Client: The target is ribosomal RNA small subunit methyltransferase E from Clostridia.

Target sequence: MPLFFIKETPVAGKVVKITGEDAHHISKVLRYKKGDIIEVSNGISYSGEGIIEEIDNKNNIIKVKIIKEEKDESGFTEITLFQAIPKGQKFDLIVQKNVEIGVKRIVPVFTKRIIPRYEEVKISDKIERWNKIAMEAAKQCKRKDIPLVEKPLNFQQLQEKIKNFDFFLVPWENEKSLTLKQVMNNIKKGEAQKIAIFIGPEGGFDEEEIKNCVEKGAIPLTLGKRILRTETAGFVVSTIMMYELADLGG

Starting nanobody, numbered sequentially: EVQLVESGGGVVQPGGSLRLSCAASGFTSPSLVEYWYRQAAGIERELIASIAKNGFLVYVDSVKGRFTISRDNSENTMYLQMNSLRAEDTGLYYCAKLVYPDPTEDEPNSLETYWGQGTLVTVSS

Predicted complex (target, then binder):
């Protein structure tokens, strides 16, 4: 049963509209007709099953009557990825893959050692692009909630967020003793938690940045002897976290 | 100037207990993370426990449930309570601290790990 995102909240008995590319996909690619059942979601917490009631090919509109609704009230551990902005198009890949893994939020961060400087207009366009990638990735993997790529934070703003998390993890190449495995073995499983992962840029973290994060409660750790690329590190840690503490494997 | 001095090591029978202390002196900046390490003969030094600034505790599996790390900030002292000791716990025990020291002409700002000299624990019948 295919999943489509709608702006309205699906409520039993309500008729909702699907337009644009999704309407074309339903009628022309999937060749669905009146009476067929599809799944819809508002991309946040409500989803439902609906019966196609009308196909208007002239206006590219499909009307769907909701027959049952569901609210997601799961209490799974939530992972927030704070990602220092890398060079080039690497952030696109970071968004796509971490959405597939189940990361709840993705927050771009300006750190001292990043190279790009963005004007406000350019960063707004990138945020829009990244959120489109997140939505497309969520549709493809049938994830009912669309994770948000948030407005970038500077380092001072990031520091203020550390206290909002049960655990704030910072993979850092100069931490040689405290491993991700050891940290994970000391986090209680089966409890819903808010966990952040902060990944540095290609040039790594400035030492004062690490000091300030740790002073505010962040936990520095190593991912092992090999140095992972910035776009790889977040994906690896997110996968391990989702496997150990959430729905990727228990 | 800065020193970490471990104490409390000794000879103990299997099943016994010891309490190690790590006294810090000469530090002008607080530690960010504090660690206990162990080195058995022929083996590299290994982390066994740590306490982060926010109080998060890490223990390796081999000591979890038997060892307890704690600190007394008023005395600049960290402790390792070791219970249910086994022969495999024999080794030289080190404390270490991750610190961001104040800058000097000869020591610019950087994160540094400081080490104690170690205290010997022998578990034998």
């Amino acid at each position: 049963m295919p999943l489509f995102f709608i702006k309205e909240t699906p409520v039993a008995g309500k008729v909702v509209k699907i337009t644009g590319e999704d309407a074309h996909h339903i009628s022309k690619v999937l060749r669905y007709k009146k009476g067929d059942i599809i799944e819809v979601s508002n991309g946040i917490s409500y989803s439902g099953e609906g019966i196609i009631e009308e196909i208007d090919n002239k206006n590219n509109i499909i009307k769907v009557k909701i027959i049952k609704e569901e609210k997601d009230e799961s209490g799974f551990t939530e992972i927030t990825l704070f990602q220092a902005i890398p060079k080039g198009q690497k952030f696109d890949l970071i968004v796509q893959k971490n959405v597939e893994i189940g990361v709840k939020r993705i927050v771009p961060v300006f750190t001292k050692r990043i190279i790009p400087r963005y004007e406000e207009v350019k960063i707004s366009d990138k945020i829009e692009r990244w959120n489109k990638i997140a939505m497309e990735a969520a549709k493809q993997c049938k994830r009912k909630d669309i994770p948000l790529v948030e407005k970038p934070l500077n380092f001072q703003q990031l520091q203020e967020k550390i206290k909002n998390f049960d655990f704030f993890l910072v993979p850092w190449e100069n931490e040689k003793s405290l491993t991700l495995k050891q940290v994970m073995n000391n986090i209680k499983k089966g409890e819903a938690q808010k966990i952040a992962i902060f990944i540095g840029p290609e040039g790594g973290f400035d030492e004062e940045e690490i000091k300030n994060c740790v002073e505010k409660g962040a936990i520095p750790l190593t991912l092992g002897k090999r140095i992972l690329r910035t776009e790889t590190a977040g994906f690896v840690v997110s996968t391990i976290m989702m496997y150990e503490l959430a729905d990727l494997g228990g | 100037e800065v020193q970490l001095v471990e104490s409390g090591g000794g000879v103990v029978q299997p099943g016994g207990s010891l309490r190690l202390s790590c006294a810090a002196s000469g530090f002008t900046s607080p530690s960010l993370v504090e660690y206990w390490y162990r080195q058995a003969a022929g083996i590299e030094r290994e982390l066994i426990a740590s306490i982060a600034k926010n109080g998060f505790l890490v223990y390796v599996d081999s000591v979890k449930g038997r060892f307890t790390i704690s600190r007394d900030n008023s005395e600049n002292t960290m402790y390792l309570q070791m219970n249910s000791l086994r022969a495999e716990d024999t080794g030289l025990y080190y404390c270490a601290k991750l610190v961001y020291p104040d800058p000097t002409e000869d020591e610019p700002n950087s994160l540094e790990t400081y080490w104690g000299q170690g205290t010997l624990v022998t578990v034998s019948s």

Consultant: Every structure and every effect on binding discussed here is computed, not measured.

Client: What does Tyr35→Phe/Tyr100→Ile do to the binder?

Consultant: Predicted affinity decreases. In the parent, meaning the best design so far, Tyr35 of CDR1 hydrogen-bonds to target Glu175, and Tyr100 of CDR3 rests against target Glu208 and Lys211. Phenylalanine lacks the hydroxyl for that bond, and isoleucine lacks the broad ring. Either loss could matter, but the mutant has no reliable pose to inspect. We keep the starting design.

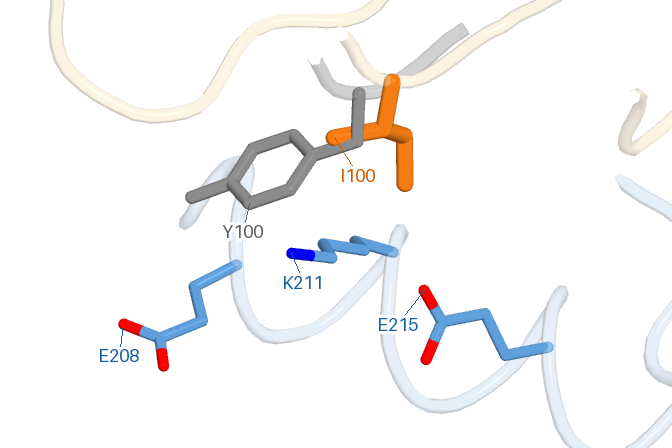
Tyr100→Ile, with the old side chain gray, the new one orange, and target Glu208, Lys211 and Glu215 blue. Each close-up shows one of several predicted models, with close polar atoms joined by dashes; the description keeps to bonds found in a majority of the models.

Client: What about Phe56→Tyr in CDR2?

Consultant: This mutant is predicted to bind far more weakly. Phe56 lies against target Phe167, Val183, Asn186 and Ile219, a mostly hydrophobic patch where strands meet a helix. The mutant cannot be placed with confidence, but the added hydroxyl may be crowded there, or buried without a partner.

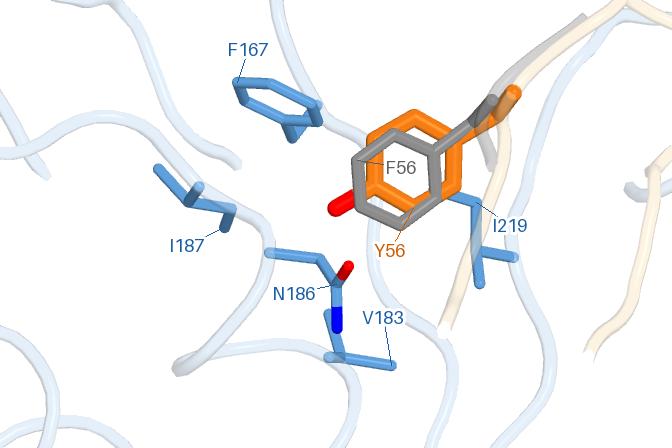
Phe56→Tyr laid onto the parent's pose, among target Phe167, Val183, Asn186, Ile187 and Ile219.

Client: And Asn54→Tyr, in the same loop?

Consultant: The modelled interaction gets much weaker. Asn54 sits against target Gly217 and hydrogen-bonds to its backbone. Tyrosine's position is uncertain, though such a close approach probably suits a short amide better than a long aromatic side chain.

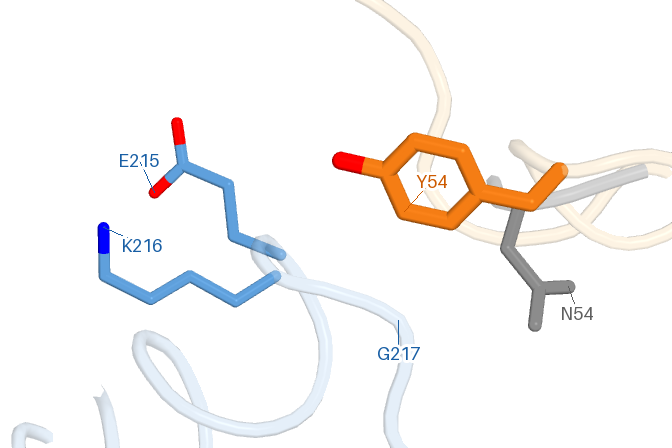
Asn54→Tyr beside target Glu215, Lys216 and Gly217.

Client: How does Leu32→Tyr/Leu57→His fare?

Consultant: It is expected to be a much weaker binder. Leu32 in CDR1 leans on Lys211 and Val214 of a target helix, while Leu57 in CDR2 only grazes target Asn186. No dependable pose emerges. A poor fit of tyrosine against the helix is plausible, but the two mutations cannot be separated.

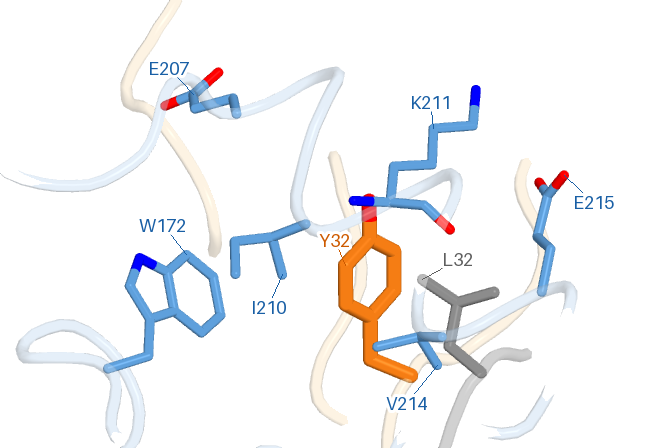
Leu32→Tyr with nearby target residues, including Lys211, Val214 and Glu215.

Client: What happens with Phe56→Val?

Consultant: Predicted affinity decreases sharply. Valine is still hydrophobic, but probably too short to span target Phe167, Val183 and Ile219 as the ring does. Its own contacts are unresolved. Together with the tyrosine result, this suggests that the patch is selective about shape as well as polarity.

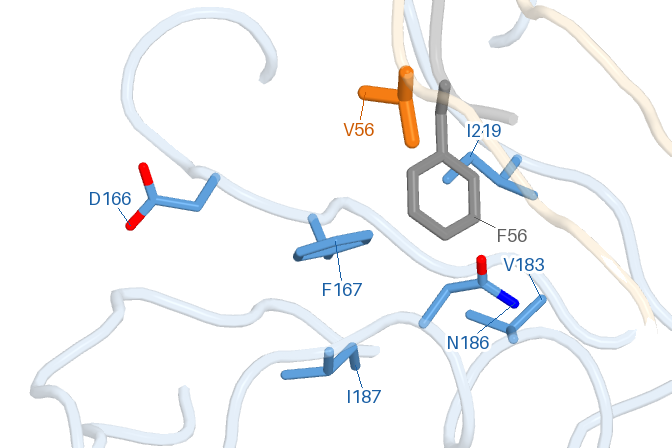
Phe56→Val with target residues including Phe167, Val183 and Ile219.

Client: And Leu32→Val/Leu57→Gln?

Consultant: The pair is predicted to be harmful, so the starting design remains the parent. Valine may fall short of target Lys211 and Val214, which Leu32 reaches, and glutamine replaces a leucine at the edge of the interface. With no trustworthy pose and position 57 changed again, a preference for leucine at 32 is only an inference.

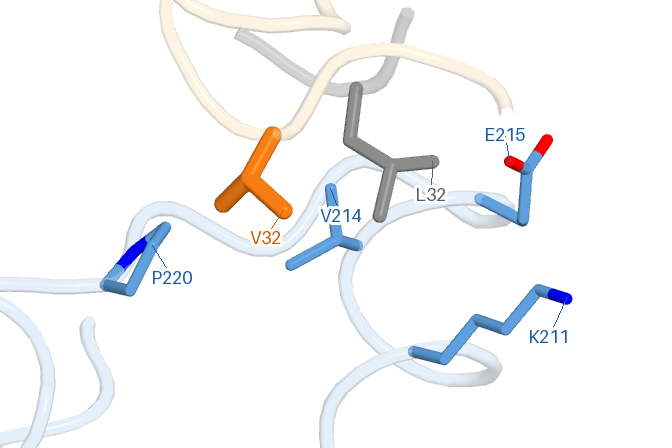
Leu32→Val near target Lys211, Val214, Glu215 and Pro220.

Client: What about Tyr100→Gly/Pro101→Arg in CDR3?

Consultant: Predicted affinity increases greatly, and this mutant becomes the parent. The tyrosine's packing against target Glu208 and Lys211 goes, and Gly100 only brushes Lys211. So does Arg101, where proline had no steady contact. Elsewhere, binder Ser110 gains packing and a backbone hydrogen bond with target Glu207, and binder Val58 reaches target Val183, while binder Asn54 loses its packing against target Gly217. Removing proline and adding glycine may let the loop settle differently, and arginine may suit the nearby glutamates, but neither mutation can be credited alone.

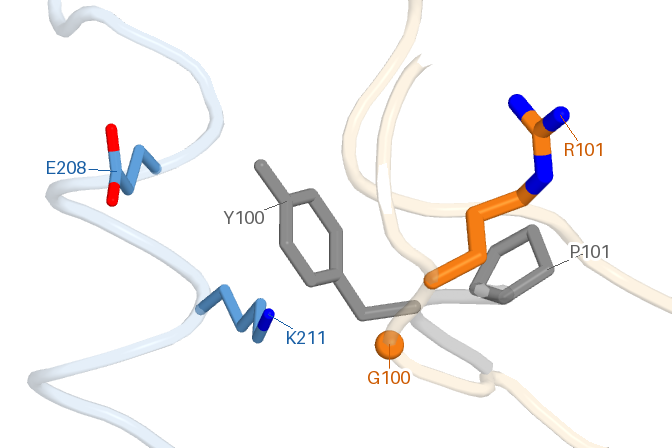
Tyr100→Gly/Pro101→Arg beside target Glu208 and Lys211.

Client: On that parent, what does Phe56→Leu/Asn109→His do?

Consultant: The modelled interaction becomes far weaker. Phe56 now also touches target Ile187, and Asn109 in CDR3 lies against target Glu207. Neither replacement can be located reliably. Leucine may fill the hydrophobic patch less well than a flat ring, in keeping with the earlier mutations at 56, though histidine could contribute.

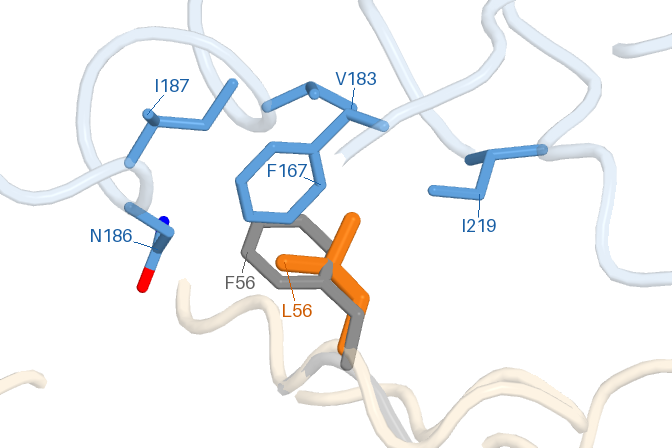
Phe56→Leu among target Phe167, Val183, Asn186, Ile187 and Ile219.

Client: And Val58→Pro in CDR2?

Consultant: That is predicted to be very harmful. Val58 nestles against target Leu178, Gln182, Val183 and Asn186. Proline is similar in size, but restricts the backbone and removes its amide hydrogen. It may distort the stretch carrying binder Phe56 and Tyr59, although there is no firm pose to confirm this.

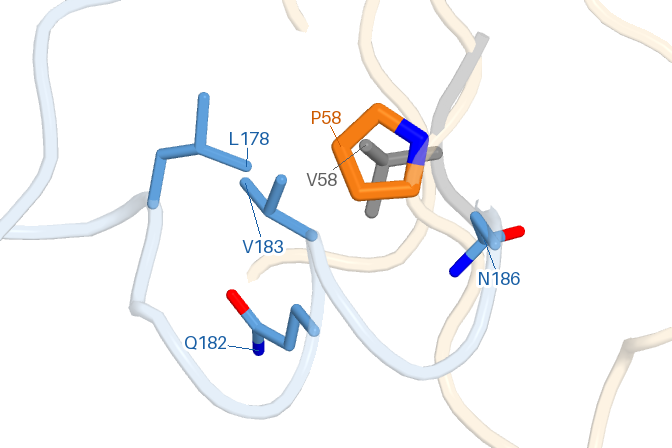
Val58→Pro laid onto the parent's pose, with target Leu178, Gln182, Val183 and Asn186.

Client: How about Gly100→Tyr/Asn109→Gly?

Consultant: This mutant is predicted to bind more tightly and is carried forward. Tyr100 regains its packing against target Glu208 and Lys211, while Gly109 keeps only a glancing contact with target Glu207. Binder Ser110 loses its hydrogen bond to that glutamate, and binder Asn54 settles back against target Gly217. At target Ser177, packing shifts from binder Tyr37 and Leu47 to Tyr35. The restored ring, a more flexible loop or both could be responsible. Evidently, improving on the start does not require removing Tyr100.

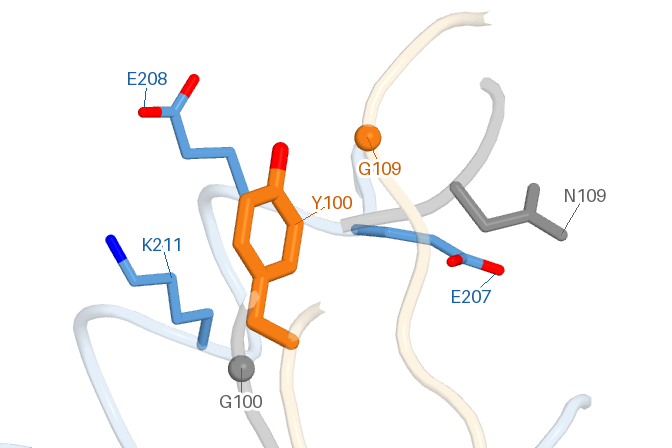
Gly100→Tyr/Asn109→Gly near target Glu207, Glu208 and Lys211.

Client: What does Tyr35→Lys do?

Consultant: Predicted affinity increases, making this the new parent. Tyr35 was by now simply resting against target Ser177. Lysine forms a salt bridge with target Glu175 and a hydrogen bond to Ser177, and the binder's framework residues Tyr37 and Leu47 pack against that serine again. A flexible, positively charged side chain seems well matched to this acidic, polar loop.

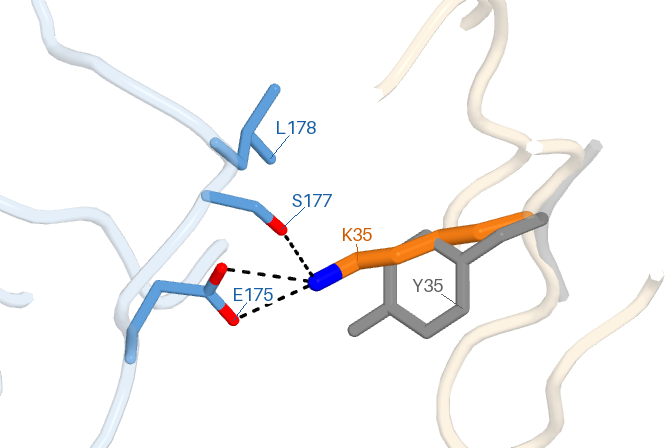
Tyr35→Lys facing target Glu175, Ser177 and Leu178.

Client: And Leu57→Lys?

Consultant: Predicted affinity is essentially unchanged, so the parent keeps leucine. Both side chains merely skim target Asn186. This tolerance hints that position 32 mattered more in the earlier pairs, although histidine and glutamine at 57 need not behave like lysine.

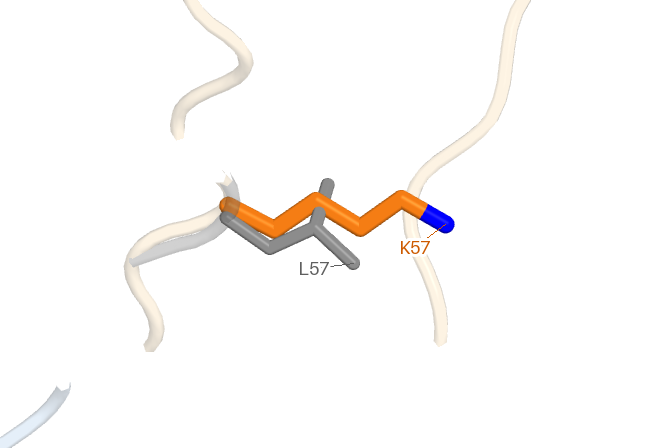
Leu57→Lys, with no target residue close enough to be drawn.

Client: What about Lys53→Tyr/Phe56→Asn in CDR2?

Consultant: A much weaker binder is expected. Tyr53 keeps the lysine's contact with target Glu215 and adds Val214. Asn56 still touches target Phe167 and Ile219 and hydrogen-bonds to the backbone of Asp166, but no longer reaches Val183, Asn186 or Ile187. Binder Asp61 also gains a hydrogen bond to target Asn185. The new bonds probably cannot repay the lost hydrophobic packing, though the effect of Tyr53 is not isolated.

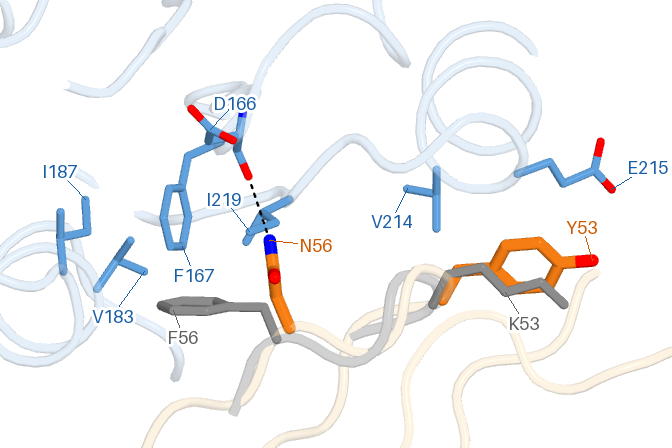
Lys53→Tyr/Phe56→Asn with target residues including Asp166, Phe167, Val214, Glu215 and Ile219.

Client: How does Tyr100→Arg/Leu111→Val fare?

Consultant: Predicted affinity drops steeply. In the parent's CDR3, Tyr100 lies on target Lys211, while Leu111 fits against target Trp172, Glu207, Ile210 and Lys211 and makes a backbone hydrogen bond to Glu207. Valine may underfill that site, and arginine may be repelled by Lys211. Both ideas are tentative, since the mutant's placement is uncertain.

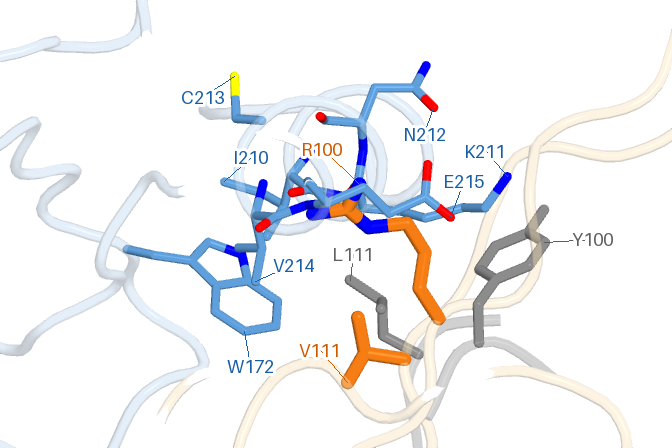
Tyr100→Arg/Leu111→Val laid onto the parent's pose, with target residues including Trp172, Ile210 and Lys211.

Client: And Lys35→Tyr/Tyr100→Phe?

Consultant: The modelled interaction gets weaker, and the parent stays. Tyr35 touches target Ser177 but gives up the hydrogen bond to it and the salt bridge to Glu175. Binder Tyr37 and Leu47 also lose packing against that loop. Phe100 spreads from target Lys211 onto Glu207 and Glu208. Since lysine alone was favored over tyrosine at 35, its loss is the likely cause; the effect of Phe100 itself is unknown.

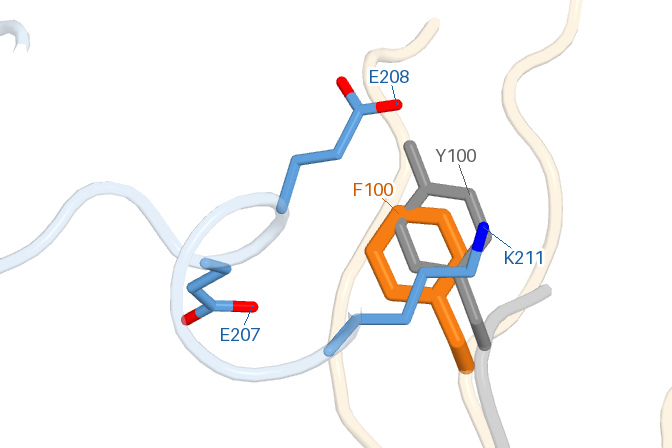
Tyr100→Phe beside target Glu207, Glu208 and Lys211.

Client: Which design comes out best overall?

Consultant: The one carrying Tyr35→Lys/Pro101→Arg/Asn109→Gly. It is predicted to bind far more tightly than the start, and its interface is modelled with confidence.

Its sequence: EVQLVESGGGVVQPGGSLRLSCAASGFTSPSLVEKWYRQAAGIERELIASIAKNGFLVYVDSVKGRFTISRDNSENTMYLQMNSLRAEDTGLYYCAKLVYRDPTEDEPGSLETYWGQGTLVTVSS

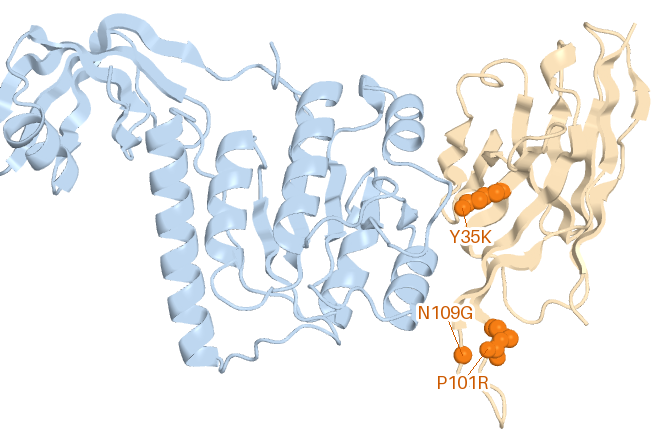
The whole final complex, with the target pale blue, the binder pale orange and the side chains that differ from the start as orange spheres.

Client: So what does this target want from a binder?

Consultant: The predictions favor hydrophobic packing bordered by well-placed polar groups. In CDR2, that means Phe56 on the target patch around Phe167, Val183, Ile187 and Ile219, a compact Val58 beside it, and a short polar Asn54 at the backbone of target Gly217. In CDR1, they favor a positive Lys35 facing target Glu175 and Ser177.

Along the target helix bearing Lys211, the favored design has leucines at 32 and 111 and a ring at 100, though that evidence comes from paired mutations. The same caution applies to Arg101 and Gly109, whose slight contacts do not explain the gains and which may act through loop shape.

The predictions argue against a smaller or more polar residue at 56, a bulky ring at 54, proline at 58 and, less certainly, resizing Leu32 or Leu111. Extra hydrogen bonds appear to be a poor trade for leaving the hydrophobic patch partly uncovered.